Side-chain replacements in a minibinder against a TIM barrel protein

The target was a xylose isomerase-like TIM barrel domain-containing protein from Burkholderiales, possibly a single domain of it. The site comprised several beta strands with their flanking helices and loops. Every structure and outcome here was computed, and none was measured in an assay.

Target sequence: MKAVSRGRDAAIARYEERLRWAAERAAPARVDVLIEPINPHDMPGYLLQRQDEAHAIVERIGATNLKVQMDLYHCERVEGDAAALIRHWLPTGRVGHFQIAGVPHRHEPDEGALDWRGALSAIDEIAAATGWEGWVGCEYRPRRGLEPGGTSGGLAWMRAVPDGAWI

Starting binder, 67 residues: LKFTLFDRFLDFDVDDDDLIGVITLLRSTDDGVNILGRVNILSEDVDDDDLDDLIYSGGYTVEIFRR

In the starting model, the binder's first strand paired with the target's backbone at Val136 and Cys138, and its second strand did so at Asp32 and Leu34. Its helix lay against the target helix bearing Trp21 and Arg25. Each new design was made from, and compared with, the working design, meaning the best one so far.

The first design changed valine 22 to threonine and leucine 25 to glutamate, both in the binder's second strand. With these replacements, predicted binding fell sharply. The variant could not be placed reliably on the target. Leucine 25 had rested against the target's Val31 and Val33, so a charge on that nonpolar patch was a plausible cause, although the threonine was not tested separately.

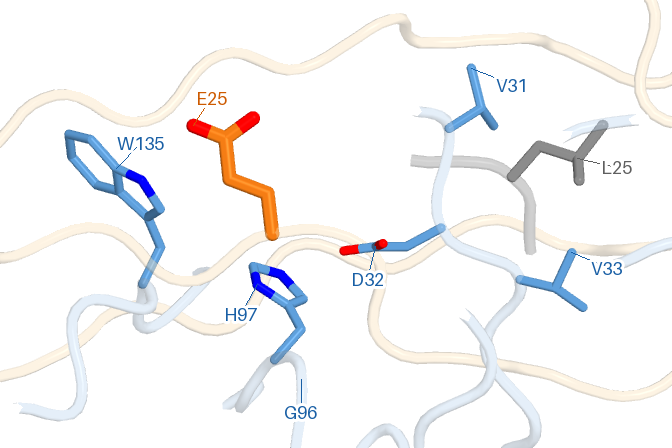
Leucine 25 to glutamate, laid onto the earlier design's pose near target Val31 and Val33, with the old side chain gray, the new one orange and target residues blue. The close-ups each come from a single predicted structure, whose polar contacts are dashed; a bond that most other predictions lack is treated as absent in the text.

Changing leucine 26 to isoleucine, isoleucine 41 to glutamine and arginine 67 to phenylalanine left the predicted hold looser. Position 26 kept its strand pairing, while the terminal phenylalanine gave up hydrogen bonds to the target's backbone. Isoleucine 41, in a loop, had nestled among target Tyr15, Arg18 and Leu19, where the polar glutamine found no lasting contact. That may have been the main cost.

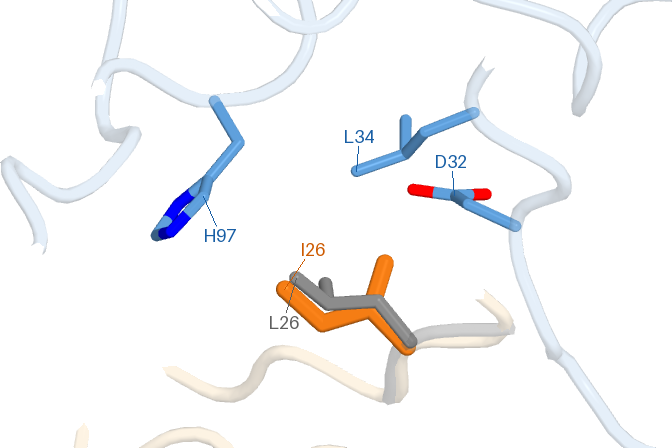
Leucine 26 to isoleucine beside target Asp32, Leu34 and His97.

For aspartate 47 to serine with arginine 67 to valine, the modeled complex suggested little change in binding. Loop position 47 only grazed target Trp21 either way. The valine traded backbone hydrogen bonds for nonpolar contact with target Met158 and Trp166, so the arginine appeared dispensable in this setting.

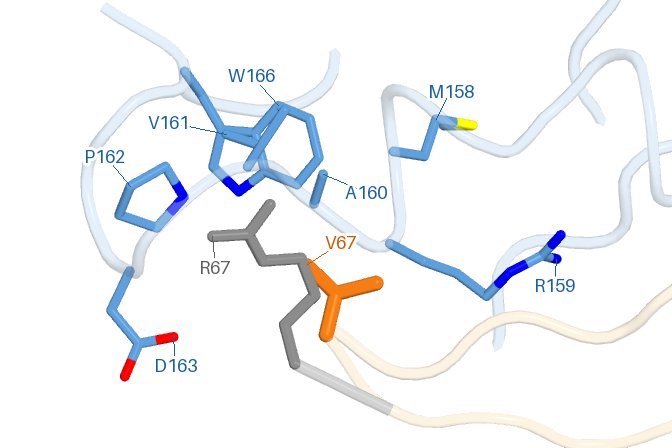
Arginine 67 to valine near target Met158, Val161 and Trp166.

The design carrying leucine 10 to isoleucine and leucine 36 to tryptophan was predicted to bind more weakly. Loop position 10 remained marginal to the interface. In the third strand, leucine 36 had touched target Val31, whereas the indole left it and merely brushed target Gln99 and Glu139. The larger ring probably did not fit the leucine's space.

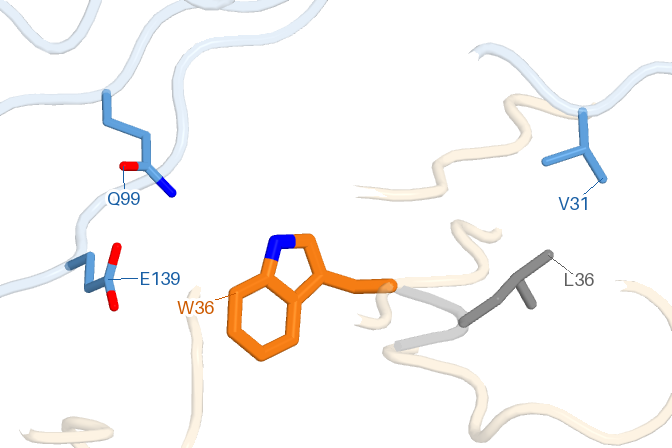
Leucine 36 to tryptophan with target Val31, Gln99 and Glu139.

What aspartate 16 to tyrosine, leucine 25 to arginine and aspartate 52 to asparagine did together was greatly reduce predicted binding. The loop tyrosine reached target Pro44, but the arginine kept only Val31 of the target's valine pair, and the neutral asparagine in the helix lost the salt bridge to target Arg25. A charge of either sign at binder position 25 had now accompanied a large loss.

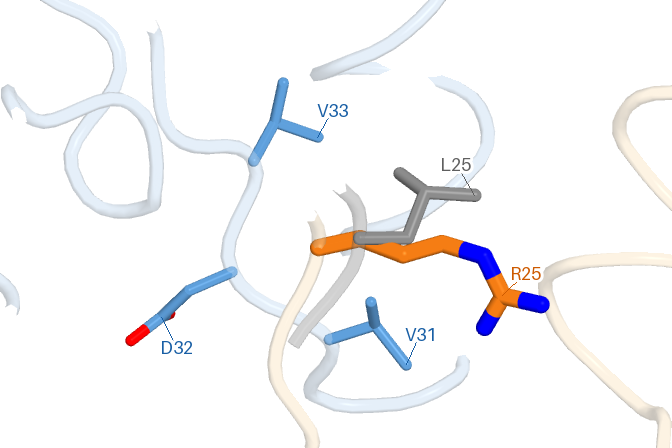
Leucine 25 to arginine beside target Val31, Asp32 and Val33.

With glycine 32 to valine, leucine 42 to aspartate and aspartate 47 to valine, predicted binding went down. Both valines stayed peripheral. Loop residue 42 exchanged its packing against target Arg14 and Tyr15 for a salt bridge and a backbone hydrogen bond with Arg14. An exposed ion pair competes with water and may not have repaid the lost nonpolar contact.

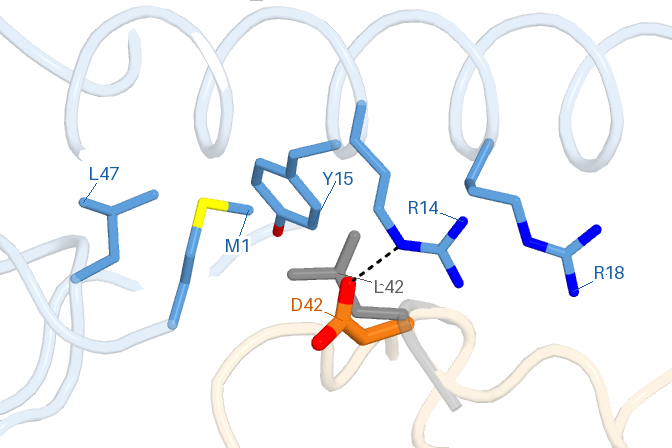
Leucine 42 to aspartate near target Arg14, Tyr15 and Arg18.

Replacements of lysine 2 to glutamine, leucine 51 to phenylalanine and isoleucine 64 to arginine loosened the computed hold. Positions 2 and 64 still lay against target Trp135, and helix position 51 still met target Trp21, Ala22 and Arg25. Binder Ser28 lost its hydrogen bond to Trp135, but the contacts offered no clear explanation.

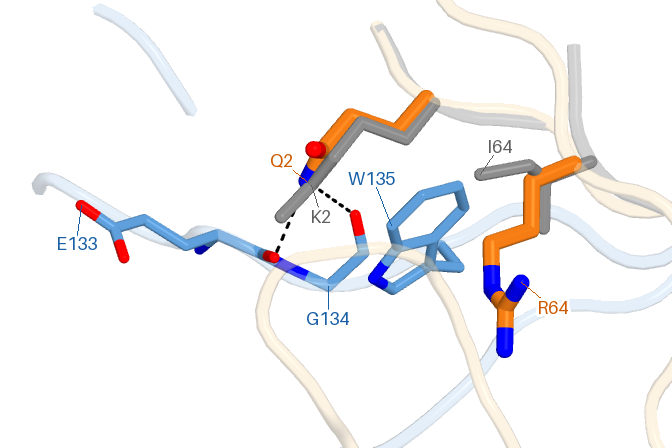
Lysine 2 to glutamine and isoleucine 64 to arginine near target Glu133, Gly134 and Trp135.

The model of lysine 2 to tyrosine, phenylalanine 3 to valine and isoleucine 20 to phenylalanine suggested essentially unchanged binding. In the first strand, the tyrosine lost a hydrogen bond to target Glu133 but kept the backbone pairing, and the smaller valine retained only target Met158. The new loop phenylalanine settled against target Tyr46, perhaps offsetting those losses.

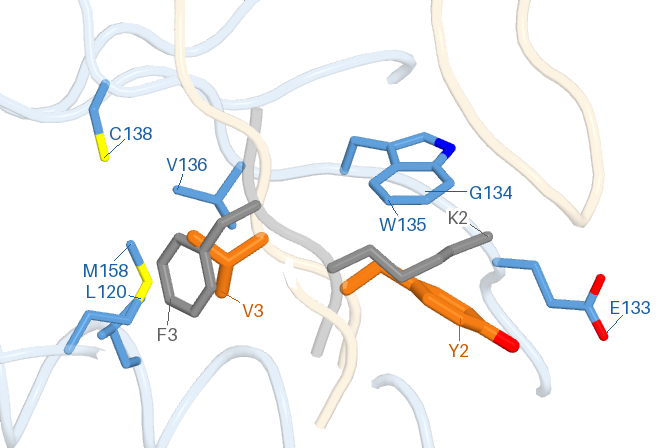
Phenylalanine 3 to valine and lysine 2 to tyrosine near target Leu120, Trp135, Val136 and Met158.

A design combining isoleucine 20 to valine, leucine 25 to glutamate and phenylalanine 65 to tyrosine had far weaker predicted binding. No dependable pose emerged, so the tyrosine, replacing a ring that had lain against target Met158 and Arg159, could not be judged. Glutamate 25 was the likeliest cause, being shared with the earlier design that also lacked a reliable pose.

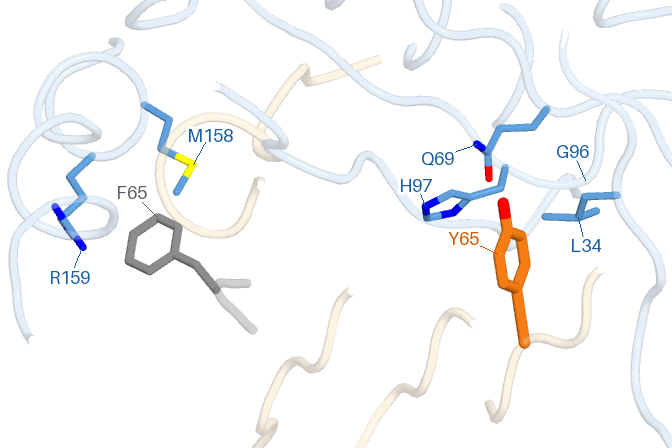
Phenylalanine 65 to tyrosine, laid onto the earlier design's pose, with target residues including Met158 and Arg159.

The effect of threonine 24 to leucine and serine 43 to glutamine was to reduce predicted binding. Strand position 24 stayed paired with target Leu34, and the loop glutamine gained a backbone hydrogen bond to target Arg14. Hydrogen bonds from binder Lys2, Ser28 and Ile41 disappeared, suggesting a cost spread across the interface.

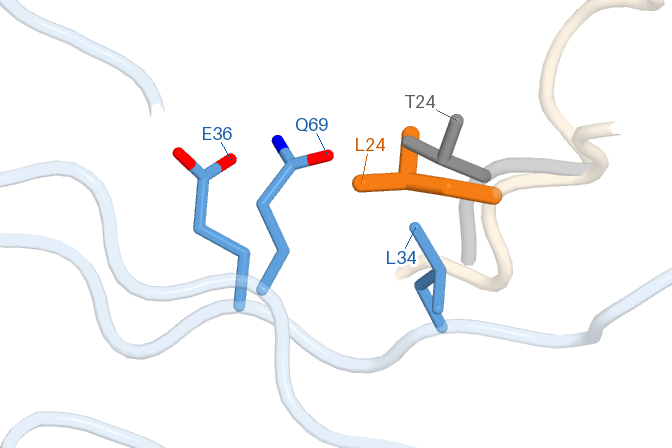
Threonine 24 to leucine beside target Leu34, Glu36 and Gln69.

With phenylalanine 6 to tyrosine, leucine 19 to glutamate and isoleucine 55 to leucine, predicted binding went up. Just past the first strand, the phenylalanine had touched only target Glu139. The tyrosine added hydrogen bonds to target His97 and Gln99, as its hydroxyl allows, and paired its backbone with target Cys138. Helix residue 55 now also reached target Val31, while loop residue 19 let go of target Met43. The tyrosine and leucine both looked helpful, though neither was isolated. This became the working design.

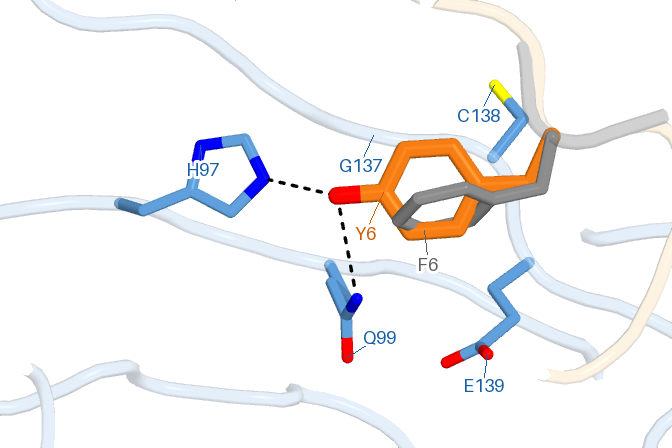
Phenylalanine 6 to tyrosine among target His97, Gln99, Cys138 and Glu139.

Changing leucine 36 to isoleucine and phenylalanine 65 to serine left the predicted hold looser. The isoleucine still touched target Val31. Near the binder's tail, the phenylalanine had covered target Ser152, Leu155, Met158 and Arg159, and the small, polar serine held none of them. Uncovering that helix surface probably contributed.

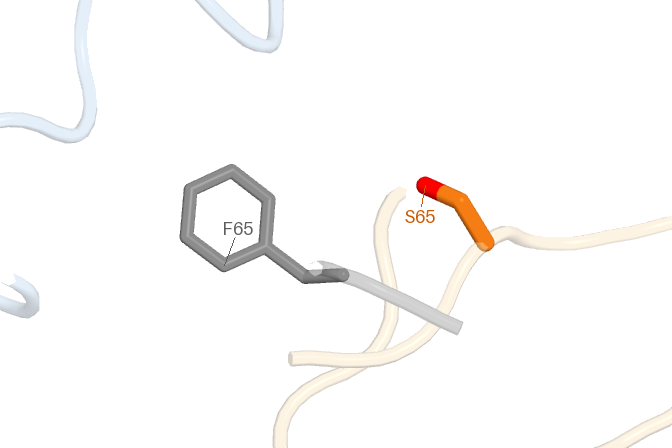
Phenylalanine 65 to serine, with the old binder laid onto the new pose and no target residue close enough to be drawn.

For threonine 4 to valine with leucine 5 to valine, the modeled complex suggested tighter binding. Position 4 kept its pairing with target Val136 and Cys138, now presenting a methyl in place of a hydroxyl beside target Trp135. Position 5 added target Leu155 to its contacts with Thr151 and Ser152. Valine favors beta structure, so the pair may have steadied the first strand. Both were carried into the working design.

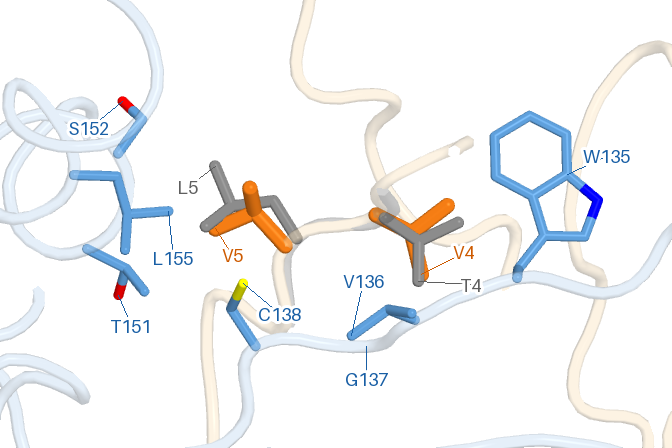
Threonine 4 to valine and leucine 5 to valine near target Trp135, Val136, Cys138, Thr151 and Leu155.

The design with valine 4 to isoleucine and serine 28 to arginine was computed to bind more weakly. The isoleucine reached further, to target His97 and Gly137, while the arginine in the second strand only skimmed the target. Binder Tyr6 lost its pairing with target Cys138, hinting that added bulk had disturbed the strand.

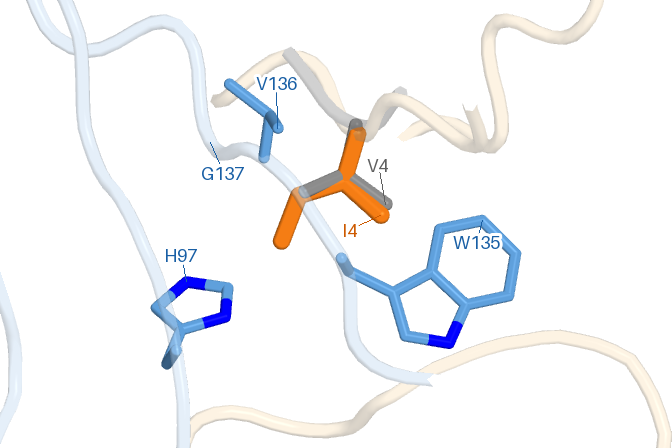
Valine 4 to isoleucine beside target His97, Trp135 and Gly137.

Isoleucine 23 to methionine, aspartate 30 to phenylalanine and arginine 67 to tryptophan together cut predicted binding sharply. The strand methionine extended beyond target Val33 to Leu19 and Ala22, and the loop phenylalanine removed a like-charge approach to target Glu133 without finding a partner. The tryptophan lost the arginine's hydrogen bonds and its salt bridge to target Asp163. Since valine had earlier been tolerated at 67, these losses did not readily explain so large a drop.

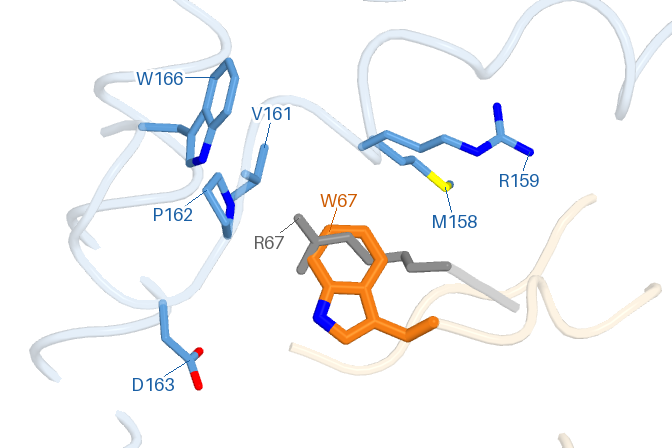
Arginine 67 to tryptophan near target Met158, Val161, Asp163 and Trp166.

With leucine 26 to methionine, leucine 36 to isoleucine and leucine 55 to valine, predicted binding declined. Positions 26 and 36 kept their partners. The shorter valine retained target Ala26 but lost Arg25 and Val31, suggesting that this helix position needed leucine's reach.

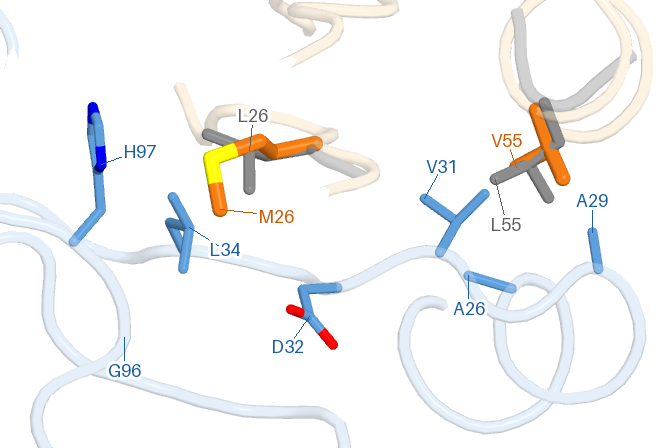
Leucine 26 to methionine and leucine 55 to valine near target Ala26, Val31, Leu34 and His97.

Changing phenylalanine 9 to tyrosine and leucine 55 to tyrosine loosened the modeled hold. Both kept their contacts, with loop residue 9 adding target Arg106 and residue 55 a hydrogen bond to the backbone of target Ala22. Binder Tyr6, however, lost its pairing with target Cys138. The larger side chains may have shifted the binder, but the cause was unclear.

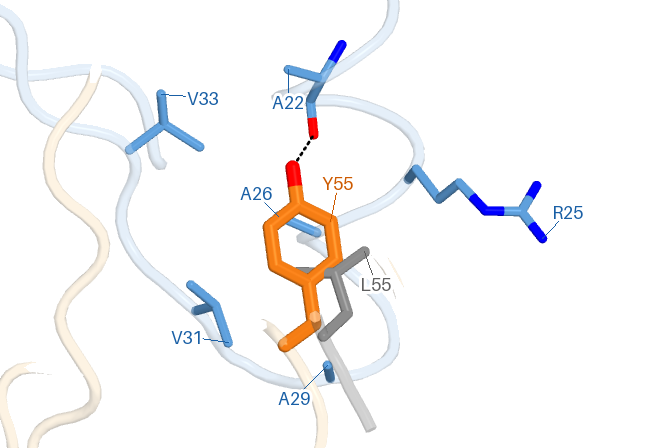
Leucine 55 to tyrosine among target Ala22, Arg25, Ala26 and Val31.

The model of leucine 1 to asparagine with phenylalanine 12 to tyrosine pointed to weaker binding. The terminal leucine had sat among target Leu120, Ile123, Asp124 and Trp166, whereas the asparagine only hydrogen-bonded to Asp124. The loop tyrosine gained target Met43, apparently too little to repay leaving that largely hydrophobic pocket.

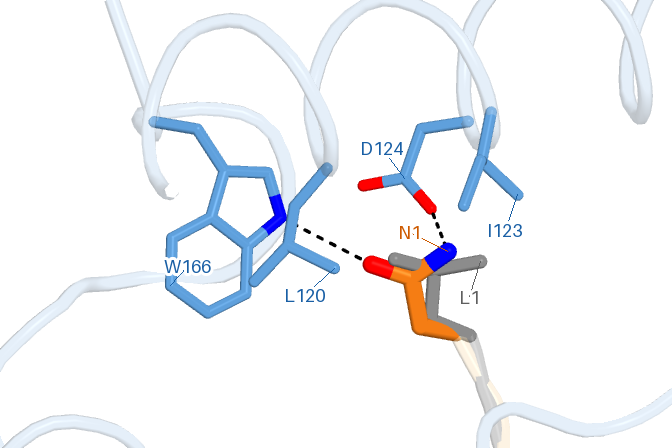
Leucine 1 to asparagine near target Leu120, Ile123, Asp124 and Trp166.

The design with phenylalanine 3 to methionine and tyrosine 6 to histidine was on par with the working design in predicted binding. The methionine kept target Val136 and Met158 but lost Leu120 and Trp166. The histidine preserved the hydrogen bond to target His97 and the pairing with Cys138, suggesting that another polar ring could fill the tyrosine's role.

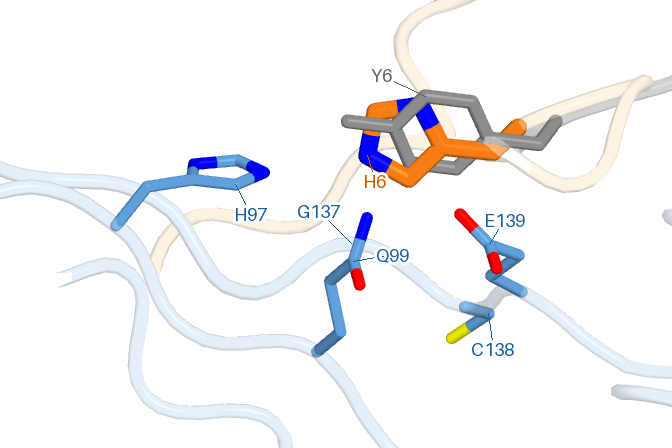
Tyrosine 6 to histidine among target His97, Gln99, Cys138 and Glu139.

The best design overall therefore carried threonine 4 to valine, leucine 5 to valine, phenylalanine 6 to tyrosine, leucine 19 to glutamate and isoleucine 55 to leucine. It was predicted to bind far better than the starting binder, with a confidently modeled interface.

Final binder: LKFVVYDRFLDFDVDDDDEIGVITLLRSTDDGVNILGRVNILSEDVDDDDLDDLLYSGGYTVEIFRR

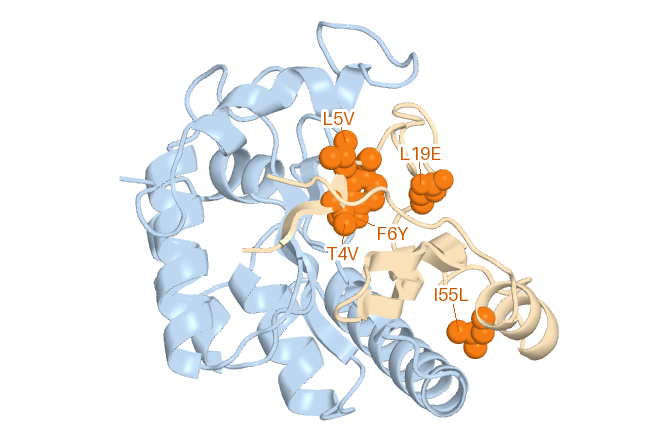
The whole final complex, with the target pale blue, the binder pale orange and side chains that differ from the start as orange spheres.

The predictions favored a binder that paired backbones with both target strand segments, around Val136 and Leu34, and covered the nonpolar surfaces beside them. On the binder's first strand and its ends, that meant leucine at 1, compact valines at 4 and 5, and a hydrogen-bonding ring at 6 facing target His97. Elsewhere they favored leucine at 25 and 55 around target Val31, hydrophobic residues at 41 and 42 against target Tyr15, phenylalanine at 65 over target Met158, and an acid at 52 opposite target Arg25. Binder position 3 tolerated smaller nonpolar side chains.

Because replacements always came in groups, these preferences remained inferences. The clearest thing to avoid was a charge at binder position 25. The predictions also argued against polar residues at 1, 41, 42 and 65, and against extra bulk at 4, 36 and 55, even where a replacement brought new contacts.